The target is a winged helix-turn-helix transcriptional regulator from Halovulum dunhuangense, a member of a family whose proteins typically bind DNA. Its sequence, which may be one domain of the protein: MANSDLPATVSPSPIEGPTLHLENWTIDLNERVVFDTGKNVVHLTPSEFDLLKYFLRNAGRVVSRAEIVAAIRDGRSVADLRIVDGLVVRLRRKLVRPDGTPIPIRSVRGSGYVLTMKGFR

The binder is a 66-residue minibinder, and the starting design read: MEGWSEEEKRLYREFLRLSGEMDKVFDELDNRPGLSDEERYELAKRVQELLEQMYAVRDKFKRAQQ

Modelled complex:
């Protein structure tokens, strides 16, 4: 890496905040913020971030629409589970890998969705 | 786990164990009151470590199925 100019204000190393790295994204679980490869903020709504967090918590496991609603609606009743489909569409639109493909959240017909990553396919 | 080799069974059980640990870490992040910034940092670091281990186990499982 030729970059020798990273100022202390950009990265709080050695004690970074509660961040994790997933593919090209850096996720700050405490501030609820996602950064892309260029260190730009990816703006997620609260529900979109909760959905991302739920997929991370259950990485590699198929989760149903009902499970997702229960997790992100904080126990509120929802008449139409298809709101999950819209949230997944929006999350995939906002989290795009450098090769132009979205975050690998895959639909599993009749079952729900799964976050698949390299090695989880 | 019918029809699986002993290696496949072992890898699946390890994946389930790691998944349970992940669930506990997120429970702490979400529900434990009074977490300091350092404690939050350590929990986030643990999430990263678990993701890496789960990916590695799943990759080995896929190879064992070949």

All the structures described here are models, and each effect on binding is a computed estimate, not a laboratory measurement.

The starting design laid two helices against the target. On helix 1, F26 sat among target residues L29, K53, L56 and R57, while three acids, D23, D27 and D30, formed salt bridges with target R57, D30 also reaching target K53. M22 lay against target R57 as well. On helix 2, R40 and A44 met the loop around target P18, V47 and Q48 lay along the strand at target L20 and H21, and Y55 covered target M117 and F120 near the chain's end. Each design below was made from the parent, meaning the best design at that point.

The first design combined R40A and Y55K, both on helix 2. R40 had packed against target P18 and N30, and Y55 against target M117 and F120. Upon R40A and Y55K, the complex with the target was predicted to form about as readily, so the parent stayed. A40 kept its contact with target N30, K55 made only marginal contact with target M117 and F120, and the binder's L51 newly met target L20. Perhaps the small gain offset the small losses.

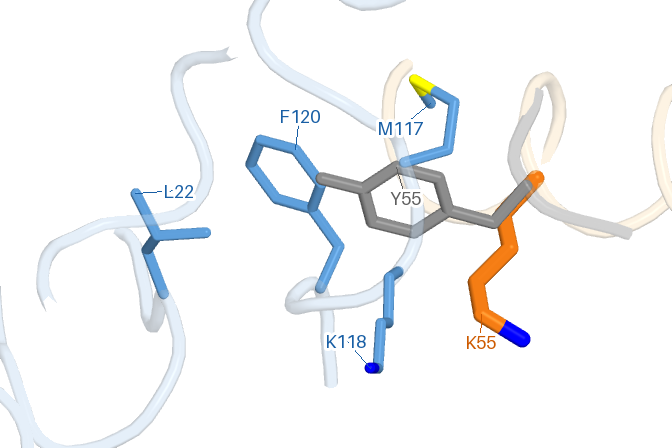
Close-up of Y55K, with the old side chain in gray, the new one in orange and target residues L22, M117, K118 and F120 in blue. In every panel, a dashed line is a polar contact in that particular model; the discussion ignores those that don't recur across predictions.

The next design paired F26L with L29R on helix 1. F26 filled the space between target L29, K53, L56 and R57, while the binder's L29 only grazed the target's own L29. The F26L and L29R variant versus the parent: predicted to bind far more weakly, and it was dropped. The model found no trustworthy placement for it, so there were no new contacts to read. Leucine lacks phenylalanine's aromatic ring, and the new arginine added positive charge near target K53 and R57; either could have hurt.

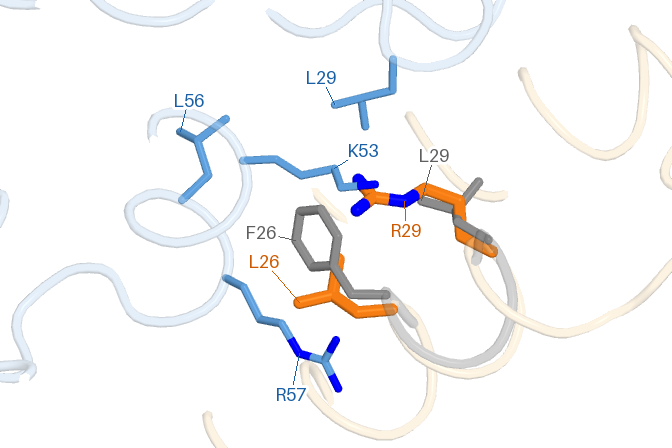
Close-up of F26L and L29R, the variant laid onto the earlier design's pose, with target residues L29, K53, L56 and R57.

Position 26 changed again in a design with F15L and F26G. F15 made slight contact with target A59 and G60, and F26 held the same four-residue contact as before. With F15L and F26G, the association of this binder with the target seemed, by prediction, to deteriorate badly, and the parent was kept. Again no reliable pose emerged. Glycine has no side chain to replace the lost ring, which probably mattered, though this pair alone could not separate the two swaps.

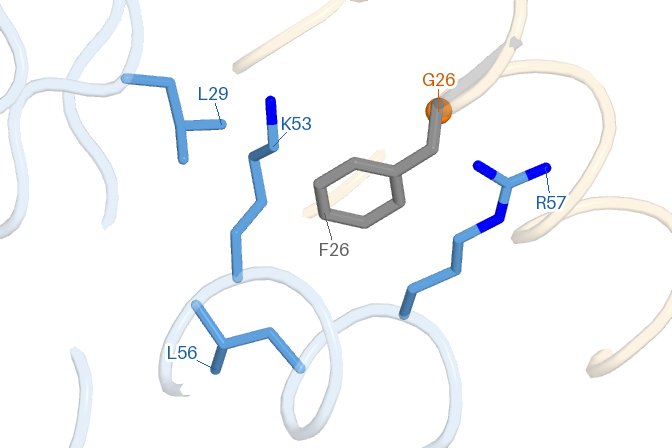
Close-up of F26G, the variant laid onto the earlier design's pose, with target residues L29, K53, L56 and R57.

F15L came back, this time with Y55H. F15 was still a light contact at target A59 and G60, and Y55 still covered target M117 and F120. In terms of binding the target, F15L and Y55H presumably made the binder on par with the parent, which remained in place. L15 packed on target G60. H55 stayed against target M117 and F120, and its side chain hydrogen-bonded to the backbone of M117. Y12 and S19 also gained contacts around target R57, N58 and R61, while D23 lost its backbone hydrogen bond to target R57. Histidine is also aromatic, which may be why it could stand in for tyrosine. The result also made F15L a less likely culprit in the previous design.

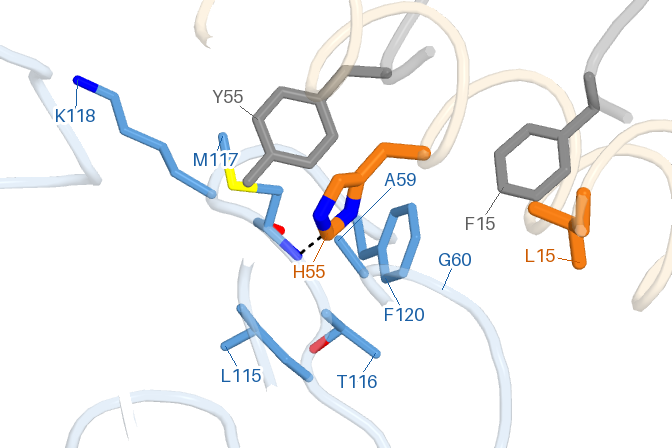
Close-up of Y55H and F15L, with target residues A59, G60, L115, T116, M117, K118 and F120.

Helix 2 was next, with Y41F and Q48Y. Y41 lay against target I15. Q48 packed on target L20 and H21, and its side chain hydrogen-bonded to the backbone of H21. If Y41F and Q48Y were engineered into this binder, the target would be expected to find it a much looser partner, so the parent stood. No dependable pose came out. Tyrosine is bulkier than glutamine and may not have fitted beside the strand, but Y41F was not tested apart from it.

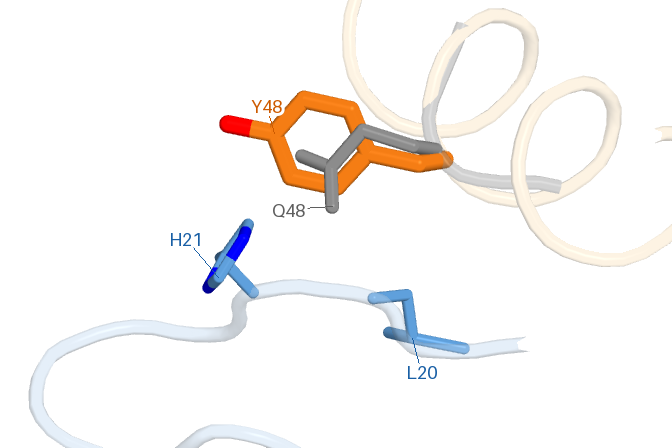
Close-up of Q48Y, the variant laid onto the earlier design's pose, with target residues L20 and H21.

D23I was a single swap. D23 had bonded target R57 twice over, through a salt bridge and through a backbone hydrogen bond. D23I, applied to this binder, was predicted to yield a far tighter binder of the target, and it became the new parent. I23 packed on target R57 and R61, and the whole pose shifted: Y12 reached target F120, F15 reached M117 and S19 hydrogen-bonded to R61, while R40 let go of P18. An arginine side chain has a long greasy stretch that isoleucine can cover, and D27 still supplied a negative charge to target R57, so the lost salt bridge was perhaps affordable.

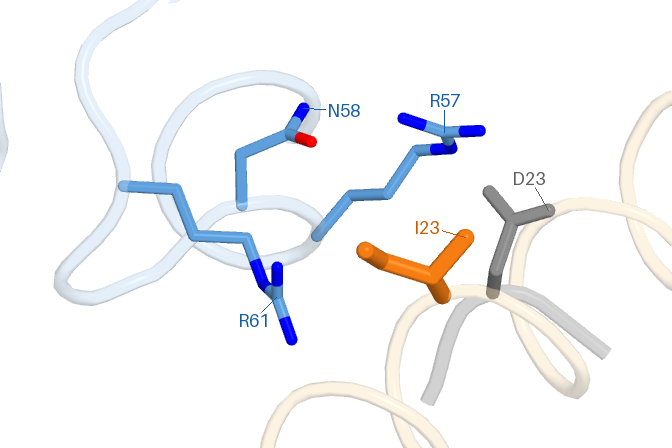
Close-up of D23I, with target residues R57, N58 and R61.

On the new parent came D30F with K45R. D30 formed a salt bridge with target K53, and K45 packed on target P18. Upon D30F and K45R, the complex with the target was predicted to form far less readily, and the parent was retained. The model could not settle the variant into a believable pose. Phenylalanine carries no charge to pair with target K53, a plausible cause, while K45R at least kept its positive charge.

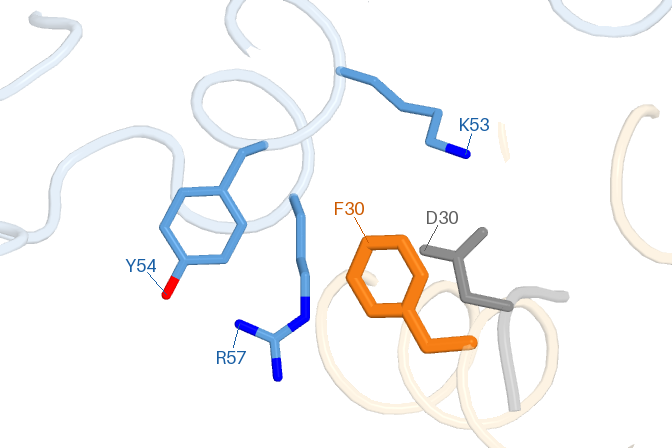
Close-up of D30F, the variant laid onto the earlier design's pose, with target residues K53, Y54 and R57.

Another design put tryptophan at two helix 1 positions, Y12W and D27W. Y12 packed on target F120, and D27 held a salt bridge with target R57. The Y12W and D27W variant versus the parent: predicted to bind far more weakly, so nothing was carried forward. Its placement was too uncertain to list contacts. D27W removed a negative charge facing an arginine and put a large ring in its place, which may explain the drop, though Y12W could have contributed.

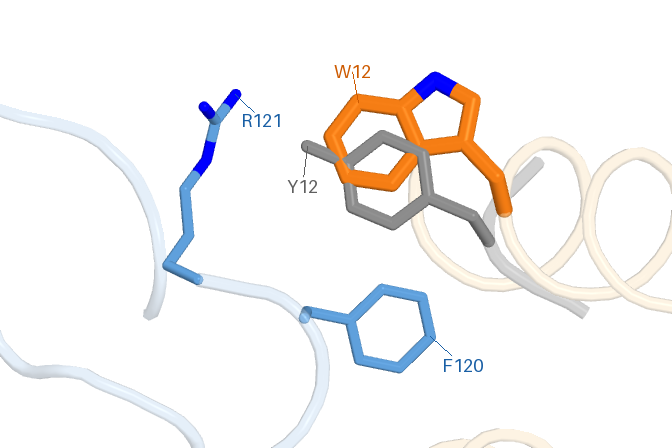
Close-up of Y12W, with target residues F120 and R121.

S19E and R58Q followed, one on each helix. The side chain of S19 hydrogen-bonded to target R61 and to the backbone of target A59, while R58 packed on target M117, K118 and F120. With S19E and R58Q, the association of this binder with the target seemed, again by prediction, to deteriorate badly, and the parent did not change. No firm pose was available. Glutamate is larger than serine and glutamine shorter than arginine, so either site may have lost its fit.

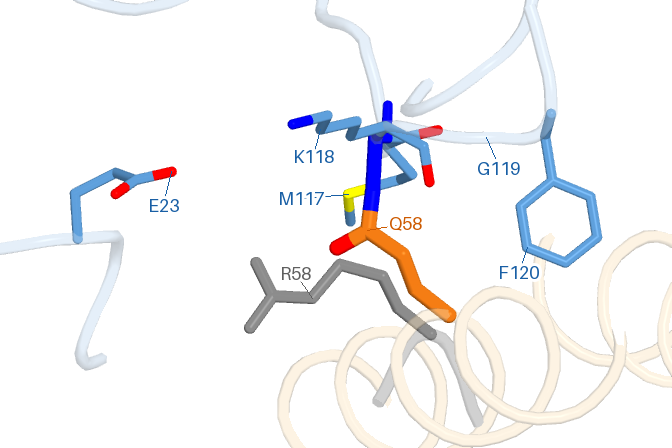
Close-up of R58Q, with target residues E23, M117, K118, G119 and F120.

M54E was tested alone. M54, on helix 2, packed on target A59 and M117. In terms of binding the target, M54E presumably made the binder far inferior to the parent, which was kept. The variant had no pose worth reading. The likely reason is simple: glutamate brings a charge to a spot where a greasy side chain had met two nonpolar ones.

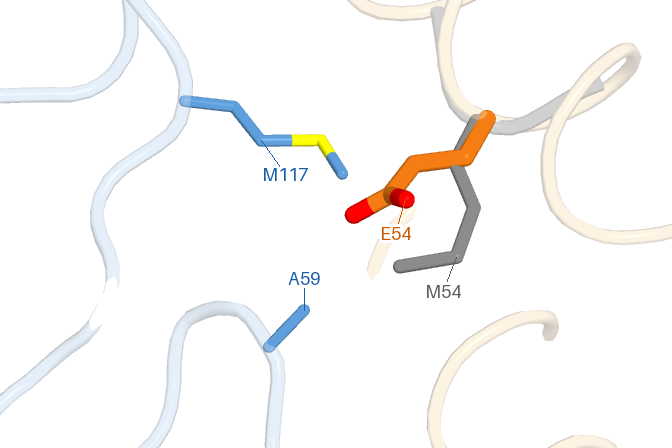
Close-up of M54E, the variant laid onto the earlier design's pose, with target residues A59 and M117.

D37N and A44V were both on helix 2. D37 touched target I15, and A44 packed on target P18. If D37N and A44V were engineered into this binder, the target would be expected to find it a tighter partner, and the pair entered the parent. N37 lost any steady contact, while V44 packed on both target P18 and T19. Valine's larger nonpolar surface probably helped, although the two swaps were never separated.

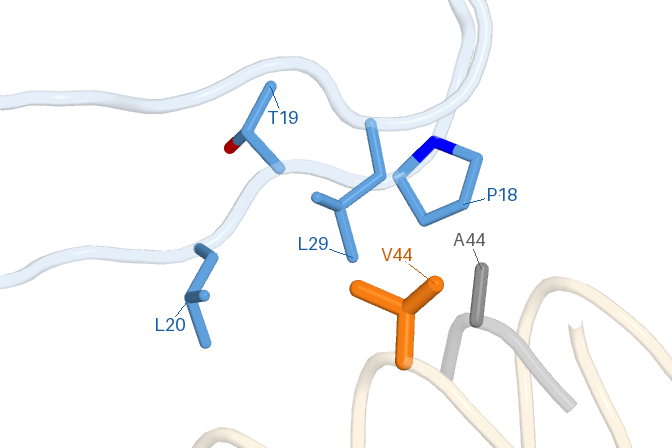
Close-up of A44V, with target residues P18, T19, L20 and L29.

Position 23 was revisited with I23L, alongside K62Y. I23 packed on target R57 and R61, and K62 had no steady contact. I23L and K62Y, applied to this binder, were predicted to yield a looser binder of the target, and the parent kept its isoleucine and lysine. L23 still packed on target R57 but no longer on R61, and Y62 picked up target G119. The lost contact with R61 fits the decline, with the caution that K62Y came along too.

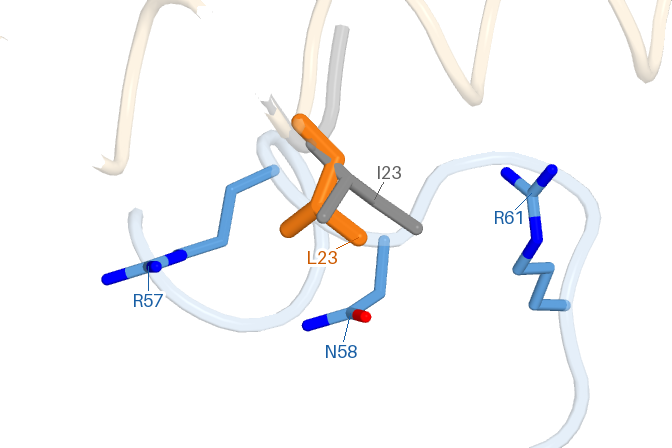
Close-up of I23L, with target residues R57, N58 and R61.

F26L returned, now with R58Y. F26 still touched target L29, K53, L56 and R57, and R58 packed on target M117 and F120. Upon F26L and R58Y, the complex with the target was predicted to form far less readily, so the parent was unchanged. This time there was a pose to inspect. L26 kept target K53 and R57 but lost L29 and L56, and Y58 packed on target G60 and F120 but not M117. F15 gained target A59, and S19 exchanged R61 for the backbone of R57, while M22 lost R57 and I23 lost R61. The smaller leucine probably left part of the site uncovered.

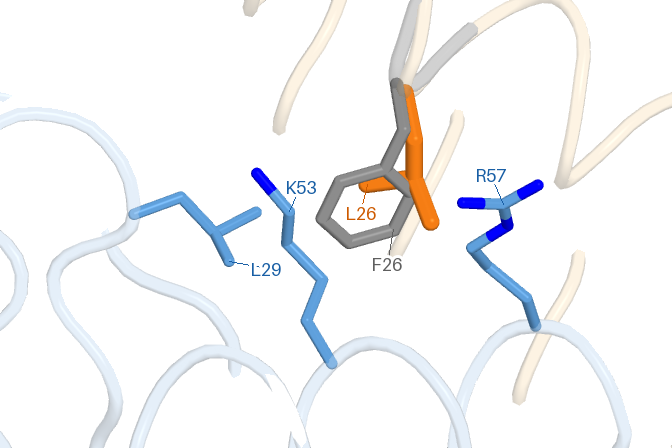
Close-up of F26L, the old binder laid onto the new pose, with target residues L29, K53 and R57.

The next pair was F26K and F61W. F26 had the same four target neighbors, and F61 made no steady contact. The F26K and F61W variant versus the parent: predicted to bind far more weakly, and it was set aside. No convincing pose was found. Lysine put a positive charge close to target K53 and R57, which should repel it, and it also gave up the aromatic ring.

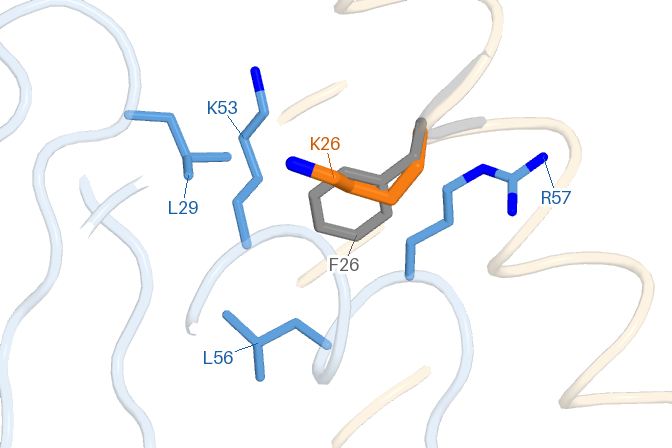
Close-up of F26K, the variant laid onto the earlier design's pose, with target residues L29, K53, L56 and R57.

L11I and V57F changed one residue on each helix, neither in steady contact with the target. With L11I and V57F, the association of this binder with the target seemed to hold in the prediction, and the parent stayed as it was. The new side chains made no steady contact either, which agrees with the flat result.

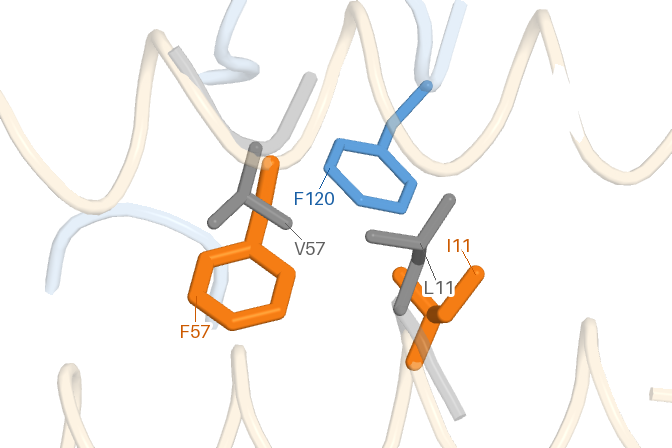
Close-up of V57F and L11I, with target residue F120.

Helix 1 then received R13A and M22N. R13 touched nothing steadily, and M22 packed on target R57. In terms of binding the target, R13A and M22N presumably made the binder superior to the parent, and both were carried forward. A13 made no contact, while the side chain of N22 hydrogen-bonded to the backbone of target L56 and R57. Asparagine's polar group allows bonds that methionine could not make, a likely source of the gain, though R13A was not ruled out.

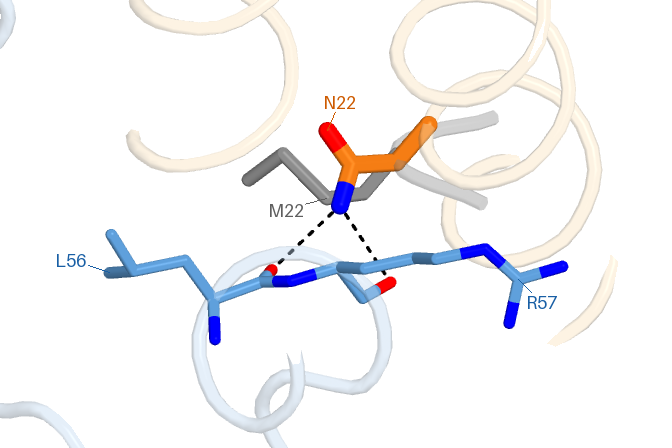
Close-up of M22N, with target residues L56 and R57.

Y12H and D59Q came next. Y12, which had earlier packed on target F120, no longer had a steady contact in this parent, and D59 had none either. If Y12H and D59Q were engineered into this binder, the target would be expected to find it a tighter partner, and the pair became part of the parent. Neither new side chain touched the target steadily; the only gain was M54 packing on target M117. The contacts do not really explain the improvement.

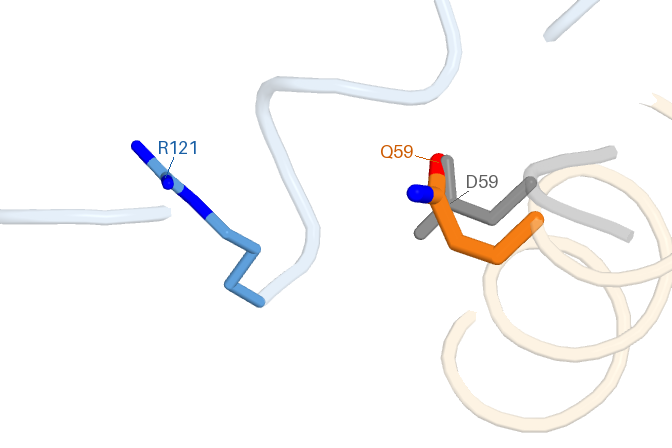
Close-up of D59Q, with target residue R121.

Q48M was made alone. The side chain of Q48 hydrogen-bonded to the backbone of target H21. Q48M, applied to this binder, was predicted to yield a far looser binder of the target, and the parent kept its glutamine. M48 packed on target L20 and H21 but could not replace the hydrogen bond, and that loss is the likeliest reason for the drop.

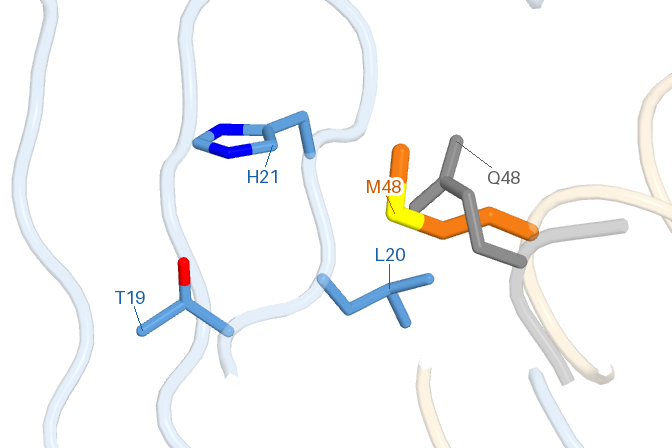
Close-up of Q48M, with target residues T19, L20 and H21.

The best design was therefore the parent carrying Y12H, R13A, M22N, D23I, D37N, A44V and D59Q, predicted to bind far better than the start: MEGWSEEEKRLHAEFLRLSGENIKVFDELDNRPGLSNEERYELVKRVQELLEQMYAVRQKFKRAQQ

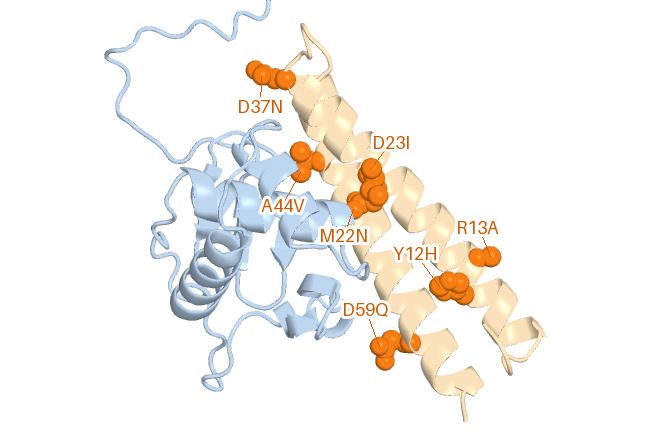
The whole final complex, target in pale blue and binder in pale orange, with the side chains that differ from the start shown as orange spheres.

In the predictions, this target favored a binder whose first helix covers the patch around target K53, L56 and R57 with an aromatic side chain. Leucine, glycine and lysine at position 26 all came with large losses; each had a partner swap, but the pattern points to F26. Beside it, position 23 favored isoleucine clearly over aspartate and, less certainly, over leucine. Position 22 seemed to suit asparagine, which can bond to the target's backbone. Acids at 27 and 30 face target R57 and K53, and replacing either with a large aromatic accompanied a heavy loss, so keeping them looks prudent.

On the second helix, position 48 needs a side chain that can hydrogen-bond to the backbone of target H21; methionine's packing was no substitute. Position 54 should stay greasy and uncharged against target A59 and M117, and position 44 appeared to gain from valine near target P18 and T19. S19 and R58 are best left alone, since every design that changed them fared far worse, though never with one swap in isolation. Position 55 was more forgiving, with lysine and histidine both appearing in pairs that changed little. The things to avoid are added positive charge near target K53 and R57, a charge at position 54, and the loss of the ring at position 26.